A phenylalanine on a strand of the minor tail protein, our target, is the most distinctive residue of this site. Around it lie small hydrophobic side chains, an acidic turn and a helix running into a polar loop.

Target sequence: MLVRHVAVFDEFGNVHTFGPGDDVPGWARILITNPSVWDRVAESAEDDGPPPRSGKGSGEGPWRAYAAQKGVDVSEADGREEIIALLQAAGVSVE

Starting antibody Fv: VH: EVQLQESGPSLVKPSQTLSLTCSVTGDSITSGFWNWIRKFPGNKLEYMGYIFYSGNTGYSPSLKSRISITRDTSKNQHYLQLNSVTSEDTATYYCASGRIRNGEELRYWGQGTTLTVSS VL: DIVMTQSHKFMSTSVGHRVSITCKASQDVDFVVAWYQQKPGQSPKLLIYWASNRATGVPDRFTGSGSGTDFTLTISNVQSEDLADYFCQQLFSNSRTFGGGTKLEIK

The two are predicted to dock like this:
């Protein structure tokens, strides 16, 4: 849970804001690495949950950013579903 | 530590194209959010635009018809091009960066380079 | 474009005093505002992000507040080295506009 308001920029430079009580989608959660904005001590495995499968932040771009963060090469993937498949093959959480 | 250094000409004639380089050390430009800002002789700052780690760019609406920001990741450099300059483009030009996250998008600044547009 | 207005171009104070610099947005920018300090002959330095968060290395006598359209940078226990120009910036829109600046003079 967030304990303060944060702003993140998507891959196109558009701003998105979140605050306490908001559901933070997976694509944005990956970008919020400042541990002081969360209500618990950051674990070494800060929840890097994947982007959502539908709605805001569910597109190919957020999934490519998630793959980059996890160190999985998806440069040859065509579309979100191939990216997800490569992540699964690498043992990275997709849900 | 991230360090930025602007370089380019100090004088350009009206109607020409201004071209500046930002050289980056201590981090890769594929991991950040890289910006150009200028300061006019009257001490007013103007945000010009950015190039994102993905290669996507965004430009201030007032400059969109004349500005281009590009990069060369092999040289760890990004570039500002401003077409059809006038004396109103005389300013000190800064490149600035921060990580894509954590709210400090303009944490690191170059020392600035002064560019005069004069006949 | 979103206009950021700093109504005082100049402010004067003395060491140990408290000063507040204001910034008003022409439309709602949520909390997506930063403050910068630029000392003579230097590049701008980030002080505050997200309206109220101090950047790394910034002394705690600098505080930011506000949301929506009205923002304030407060400097408590002013020091002689605080002689500088201070700028607000909104990052809510693509124009990412700066305020006109406030020069703080120390008597």
């Amino acid at each position: 849970m967030l304990v303060r308001h944060v702003a993140v920029f998507d891959e196109f430079g558009n701003v998105h804001t979140f605050g306490p009580g908001d559901d933070v989608p997976g694509w944005a959660r990956i970008l919020i690495t400042n541990p002081s904005v969360w209500d618990r001590v950051a674990e070494s495995a800060e929840d890097d949950g994947p982007p959502p499968r539908s709605g805001k932040g569910s597109g190919e771009g957020p999934w490519r950013a998630y793959a980059a963060q996890k160190g999985v090469d998806v440069s040859e993937a065509d579309g979100r579903e191939e990216i997800i498949a490569l992540l699964q093959a690498a043992g990275v959480s997709v849900e | 530590e991230v360090q930025l250094q602007e370089s380019g000409p100090s004088l350009v004639k009206p109607s020409q194209t201004l071209s500046l380089t930002c050289s980056v050390t201590g981090d890769s430009i594929t991991s950040g959010f890289w910006n150009w800002i200028r300061k006019f002789p009257g001490n007013k700052l103007e945000y010009m635009g950015y190039i994102f780690y993905s290669g996507n760019t965004g430009y201030s609406p007032s400059l969109k018809s004349r500005i281009s920001i590009t990069r060369d990741t092999s040289k760890n450099q990004h570039y500002l091009q401003l077409n059809s300059v006038t004396s109103e483009d005389t300013a000190t030009y800064y490149c600035a960066s921060g990580r894509i996250r954590n709210g400090e998008e303009l944490r690191y600044w170059g020392q600035g380079t002064t560019l005069t547009v004069s006949s | 474009d979103i206009v950021m207005t700093q109504s005082h171009k100049f402010m004067s104070t003395s060491v140990g005093h408290r000063v507040s610099i204001t910034c008003k947005a022409s439309q709602d920018v949520d909390f997506v505002v930063a403050w910068y300090q630029q000392k003579p002959g230097q590049s701008p330095k980030l002080l505050i992000y997200w309206a109220s968060n101090r950047a790394t290395g910034v002394p705690d006598r600098f505080t930011g507040s506000g949301s929506g359209t009205d923002f304030t940078l407060t400097i408590s226990n002013v020091q002689s080295e605080d002689l500088a120009d201070y700028f607000c910036q909104q990052l809510f829109s693509n124009s990412r506009t700066f305020g006109g600046g406030t020069k703080l003079e120390i008597k």

Every structure and effect on binding here is computed, with no experiment behind it. Numbering is sequential along each chain rather than by an antibody scheme, and residues without a heavy-chain or light-chain label are the target's.

The first variant makes the heavy-chain replacements S54R and R101N. The serine grazes Glu11, and the arginine, in CDR-H3, rests on Leu31. Predicted binding comes out about level with the start, which stays the best design so far. No reliable pose emerges to show why.

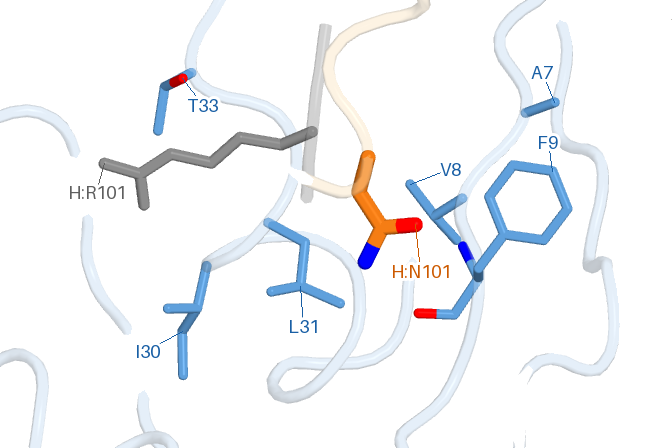
Heavy-chain R101N overlaid on the earlier pose near Leu31, with the old side chain gray, the new one orange and target residues blue. The close-ups each come from a single predicted structure, whose polar contacts are dashed; a bond that most other predictions lack is treated as absent in the text.

Next come heavy-chain N102Q and light-chain D30F and N53R. Heavy-chain Asn102 hydrogen-bonds to the Asn34 backbone, while the other two brush Thr17 and Arg4. The prediction flags a possible affinity loss. The pose is uncertain, but a longer amide might misplace that bond.

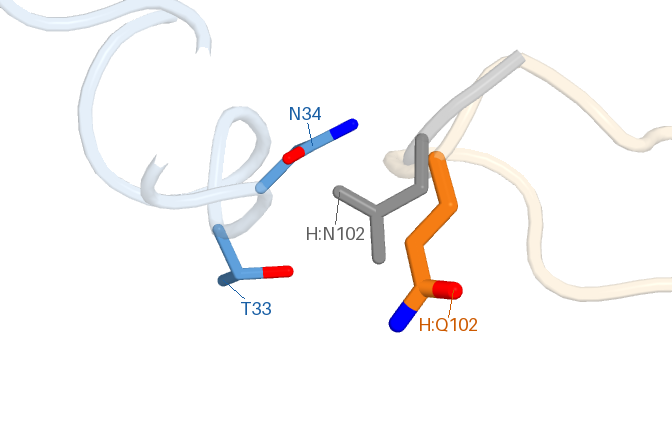
Heavy-chain N102Q overlaid on the earlier pose beside Thr33 and Asn34.

Heavy-chain S54A, beside Glu11, is combined with light-chain F92L and R96N in CDR-L3, where the phenylalanine covers Val15 and the arginine bonds to the Gly13 backbone. Modelled binding underperforms the start. The shorter light-chain residues may fall short of their partners, though no dependable structure shows this.

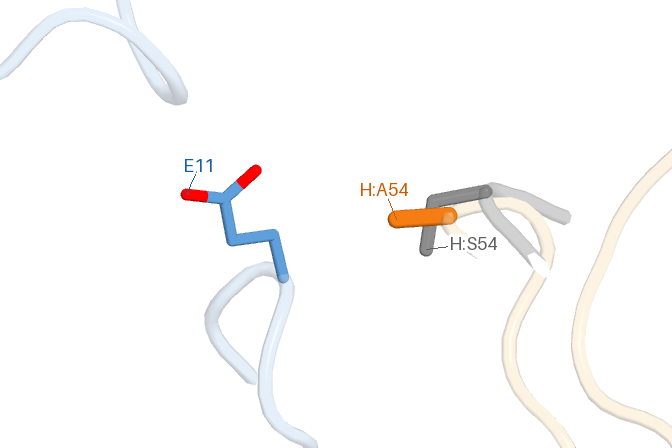
Heavy-chain S54A overlaid on the earlier pose beside Glu11.

Heavy-chain F52N and E105L come with light-chain N94A. The old residues lie against Asp10 and Glu11, against Phe9, and loosely by Gly13 and Asn14, respectively. Computed binding is roughly at parity, so the start stays. The new contacts cannot be assigned.

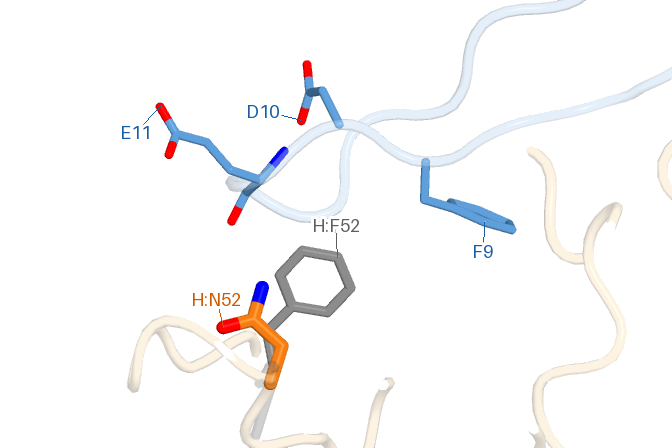
Heavy-chain F52N overlaid on the earlier pose near Asp10 and Glu11.

Heavy-chain S54R returns with light-chain D30S and F31L. The first two positions skim Glu11 and Thr17, whereas light-chain Phe31 in CDR-L1 spans His5, Val6, Ala7 and Thr17. A possible affinity loss is predicted. The geometry is unresolved, but leucine may cover that stretch less fully than a ring.

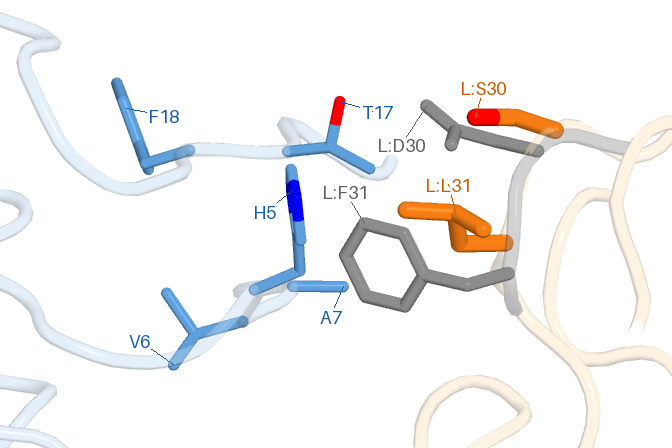
Light-chain F31L and D30S near His5, Val6, Ala7 and Thr17.

Heavy-chain G98Q and N102D are tried with light-chain D30S. The glycine has no steady partner, the asparagine bonds to Asn34, and the old aspartate skims Thr17. Predicted binding outperforms the start, and all three replacements carry forward.

In a shifted pose, heavy-chain Asp102 hydrogen-bonds to the backbones of Thr33 and Asn34 and to the Thr33 side chain. Heavy-chain Gln98 grazes Phe9, light-chain Ser30 grazes Thr17, and light-chain Val32 leaves Ala7. A carboxylate suits a loop offering backbone NH groups and a hydroxyl, though its share of the gain is not isolated.

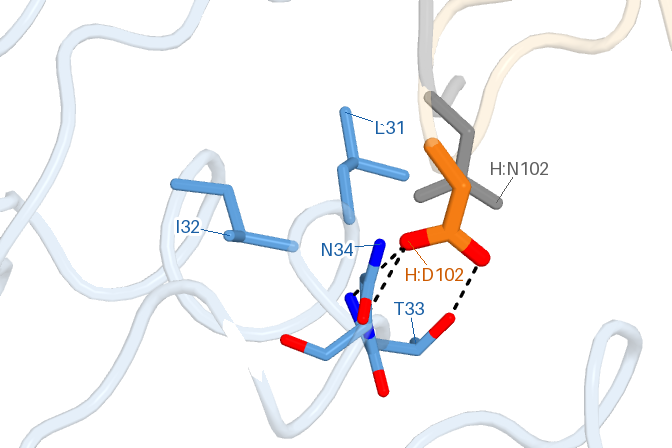
Heavy-chain N102D by Thr33 and Asn34, with the old binder overlaid on the new pose.

Heavy-chain I100M, G103S and E105G all fall in CDR-H3. The isoleucine meets Leu31, the glycine has no lasting contact, and the glutamate just reaches Phe9. The computed result is a binding gain, making this the best design so far.

Heavy-chain Met100 keeps Leu31, heavy-chain Ser103 meets Phe9, and heavy-chain Gly105 sits free. As the pose moves, heavy-chain Asp102 adds a backbone-to-backbone bond with Leu31, and light-chain Trp50 trades Val6 for Phe9. Together, the replacements may seat the loop better.

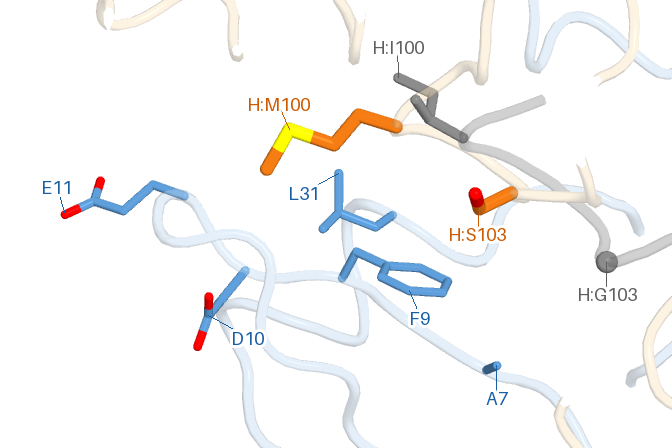
Heavy-chain I100M and G103S near Phe9 and Leu31.

Heavy-chain S28R, F52H and R99M replace a noncontacting serine, a ring against Glu11 and an arginine salt-bridged to Glu76. The prediction flags a possible drop in affinity. Histidine keeps Glu11, but the other new residues find no steady partner, and heavy-chain Arg101 slips off Leu31. Losing the salt bridge plausibly contributes.

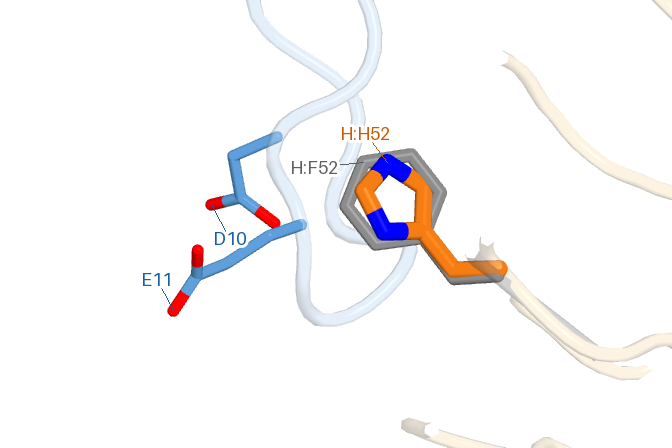
Heavy-chain F52H by Asp10 and Glu11, with the old binder overlaid on the new pose.

Heavy-chain R99F, D102L and S103P change the residues holding Glu76, the Thr33 loop and Phe9. Modelled binding trails the best design so far. Leucine moves to Val8 and proline lies across Ala7, Val8, Phe9 and Val15, while phenylalanine sits idle. The added hydrophobic contact apparently cannot repay the lost hydrogen bonds and salt bridge.

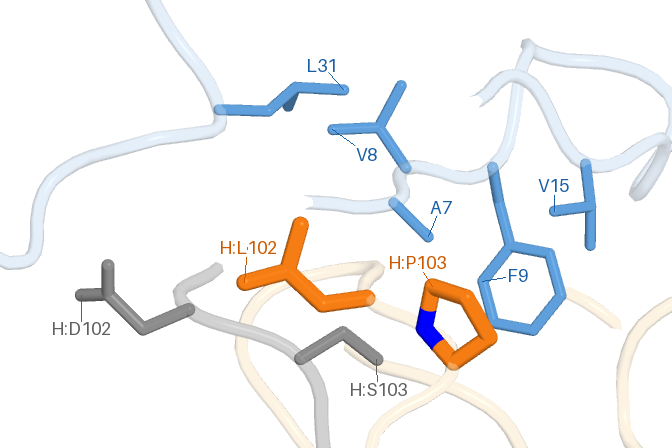
Heavy-chain D102L and S103P by Val8 and Phe9, with the old binder overlaid on the new pose.

Heavy-chain F33S and R101L accompany light-chain F31Y. Heavy-chain Phe33 touches Phe9 and Gly13. The arginine pairs with Glu60 and lies along Leu31, Thr33 and the like-charged Arg64, while light-chain Phe31 covers His5, Val6 and Thr17. The result is a large predicted loss of binding.

Tyrosine keeps the ring's contacts and bonds to the Val6 backbone. Serine disengages, however, and leucine moves to Phe9 as neighbouring CDR-H3 residues release Leu31. That suggests the heavy-chain changes cost most.

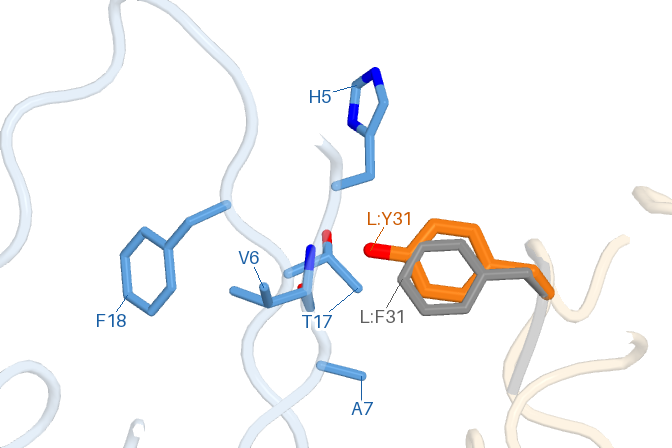
Light-chain F31Y by His5, Val6 and Thr17, with the old binder overlaid on the new pose.

Heavy-chain R101T replaces the same arginine, alongside light-chain W50Y in CDR-L2, where tryptophan covers Ala7 and Phe9. This is flagged for a large predicted affinity loss, without a trustworthy pose. Since the earlier heavy-chain R101N variant holds level, the smaller ring is a suspect, although the backgrounds differ.

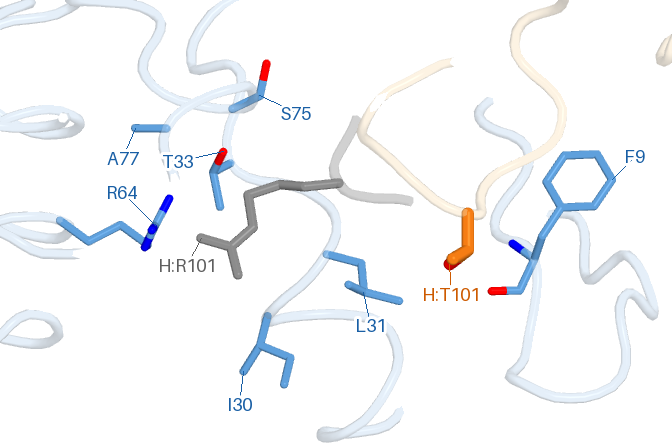
Heavy-chain R101T overlaid on the earlier pose near Leu31, Thr33 and Arg64.

Heavy-chain M100I and D102N join light-chain L91G, at positions touching Leu31, the Thr33 loop and Phe9. Computed binding falls far below the best design so far. Isoleucine keeps Leu31 and asparagine keeps the hydrogen bonds, but glycine only brushes Val15. Phe9 also loses heavy-chain Ser103 and light-chain Trp50, while gaining heavy-chain Phe52. Either that repacking or the missing charge could be responsible.

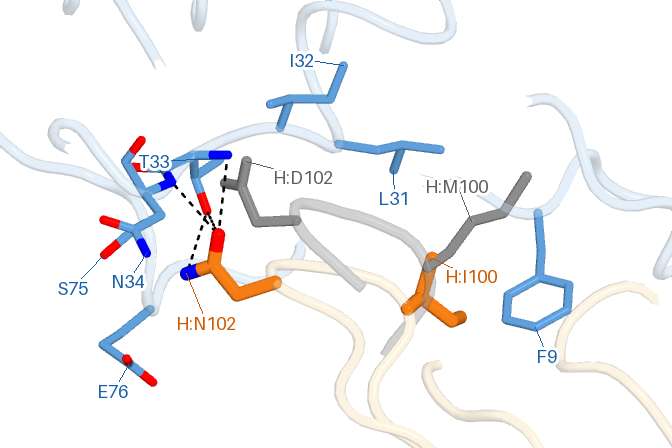
Heavy-chain D102N and M100I near Leu31, Thr33 and Asn34.

Heavy-chain F52Y and D102L, with light-chain F31Y, alter the partners of Glu11, the Thr33 loop and the patch around Val6. Predicted binding shows a large loss. The variant cannot be placed reliably, but leucine's inability to form side-chain hydrogen bonds is a likely factor.

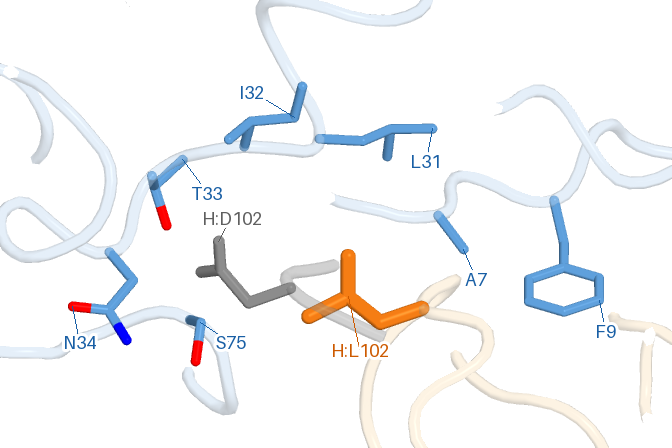
Heavy-chain D102L overlaid on the earlier pose near Leu31, Thr33 and Asn34.

Heavy-chain G58Y is paired with light-chain F92W. The CDR-H2 glycine makes no steady contact, and the phenylalanine sits on Val15. The prediction flags a possible affinity gain, and both replacements are kept.

Tryptophan stays on Val15, and tyrosine finds no partner. The pose shifts so that heavy-chain Phe52 reaches Gly13, heavy-chain Met100 leaves Leu31, and hydrogen bonds to the Glu11 and Phe12 backbones disappear. A broader ring may cover valine better, but the contacts do not clearly explain the gain.

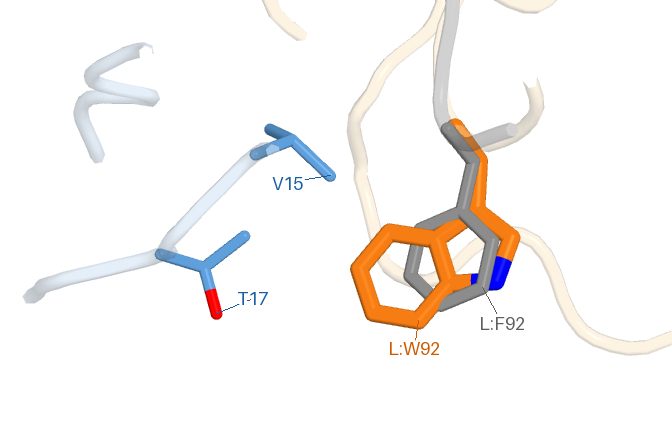
Light-chain F92W near Val15 and Thr17.

Light-chain F31D, W50M and R96F replace the rings covering His5, Val6, Ala7, Phe9 and Thr17, plus an arginine now just grazing Phe9. Modelled binding badly underperforms the best design so far. No pose is well defined, but removing both rings and putting a charge by a largely hydrophobic patch is probably costly.

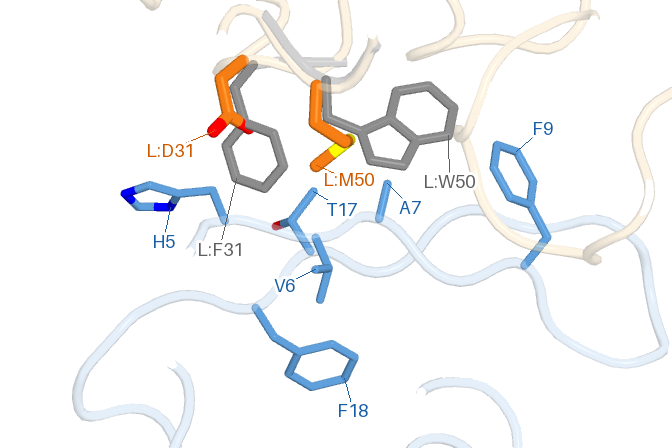
Light-chain F31D and W50M overlaid on the earlier pose near Val6, Ala7 and Phe9.

Heavy-chain D102A comes with light-chain S30D and F31L. The old residues bond to the Thr33 loop, skim Thr17 and cover the Val6 patch, respectively. The computed result is a large binding loss. New contacts are uncertain, though losing the carboxylate and the ring could loosen two separate anchors.

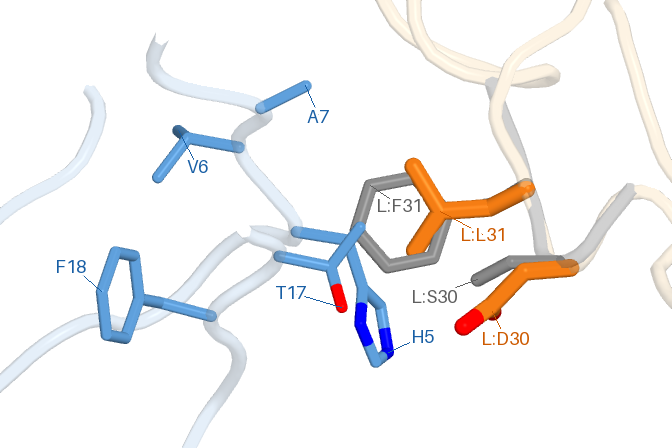
Light-chain F31L and S30D overlaid on the earlier pose near His5, Val6 and Thr17.

Heavy-chain D102N and S103T are combined with light-chain L91M. The aspartate holds the Thr33 loop, the serine brushes Ala7 and Phe9, and the leucine brushes Phe9. The prediction flags a large affinity loss. Asparagine retains the hydrogen bonds, threonine rests on Phe9 and methionine grazes it, so the contacts explain little. Both variants with heavy-chain D102N fare much worse, which suggests that the charge matters.

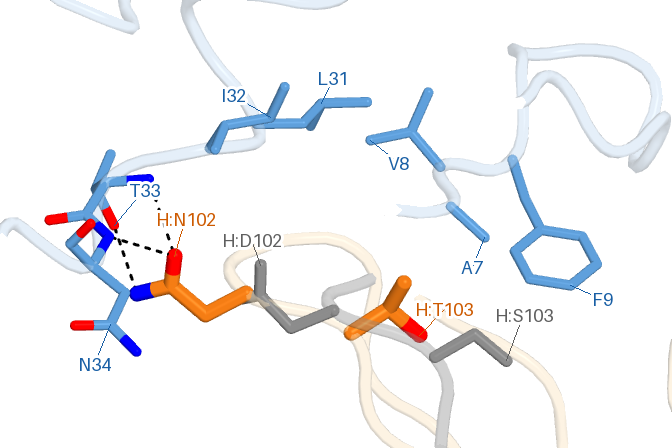
Heavy-chain D102N and S103T near Phe9, Thr33 and Asn34.

The best design overall carries heavy-chain G58Y, G98Q, I100M, N102D, G103S and E105G, plus light-chain D30S and F92W. Its predicted binding is far better than the start's, with moderate confidence in the modelled interface.

Final sequence: VH: EVQLQESGPSLVKPSQTLSLTCSVTGDSITSGFWNWIRKFPGNKLEYMGYIFYSGNTYYSPSLKSRISITRDTSKNQHYLQLNSVTSEDTATYYCASQRMRDSEGLRYWGQGTTLTVSS VL: DIVMTQSHKFMSTSVGHRVSITCKASQDVSFVVAWYQQKPGQSPKLLIYWASNRATGVPDRFTGSGSGTDFTLTISNVQSEDLADYFCQQLWSNSRTFGGGTKLEIK

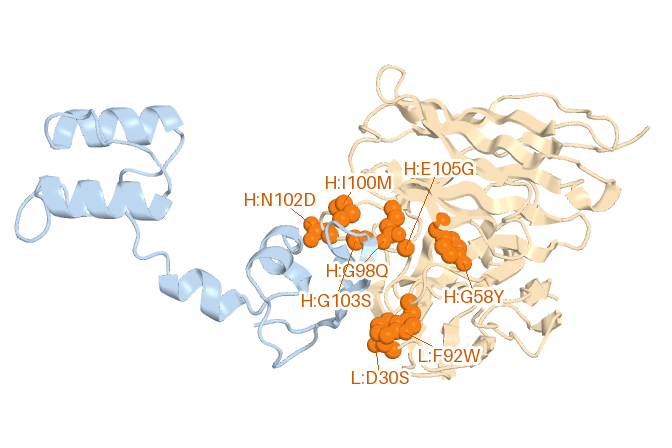
The final complex, with the target pale blue, the binder pale orange and side chains that differ from the start as orange spheres.

For this target, the predictions favor a polar anchor beside broad aromatic cover. The anchor is aspartate at heavy-chain 102, bonding to Thr33 and Asn34 while its backbone pairs with Leu31. The cover comes from light-chain Phe31 and Trp50 over Val6 and Ala7, light-chain Trp92 on Val15, and heavy-chain Phe52 along the Glu11 turn. Phe9 is surrounded by heavy-chain Phe33, Gln98 and Met100 and by light-chain Trp50, all uncharged side chains with surface to bury.

The predictions disfavor neutral substitutes for that aspartate, smaller side chains at heavy-chain 33 or light-chain 31, 50 and 92, and trading CDR-H3's polar bonds for hydrophobic bulk. Every variant changes several residues, so each single-position preference remains an inference.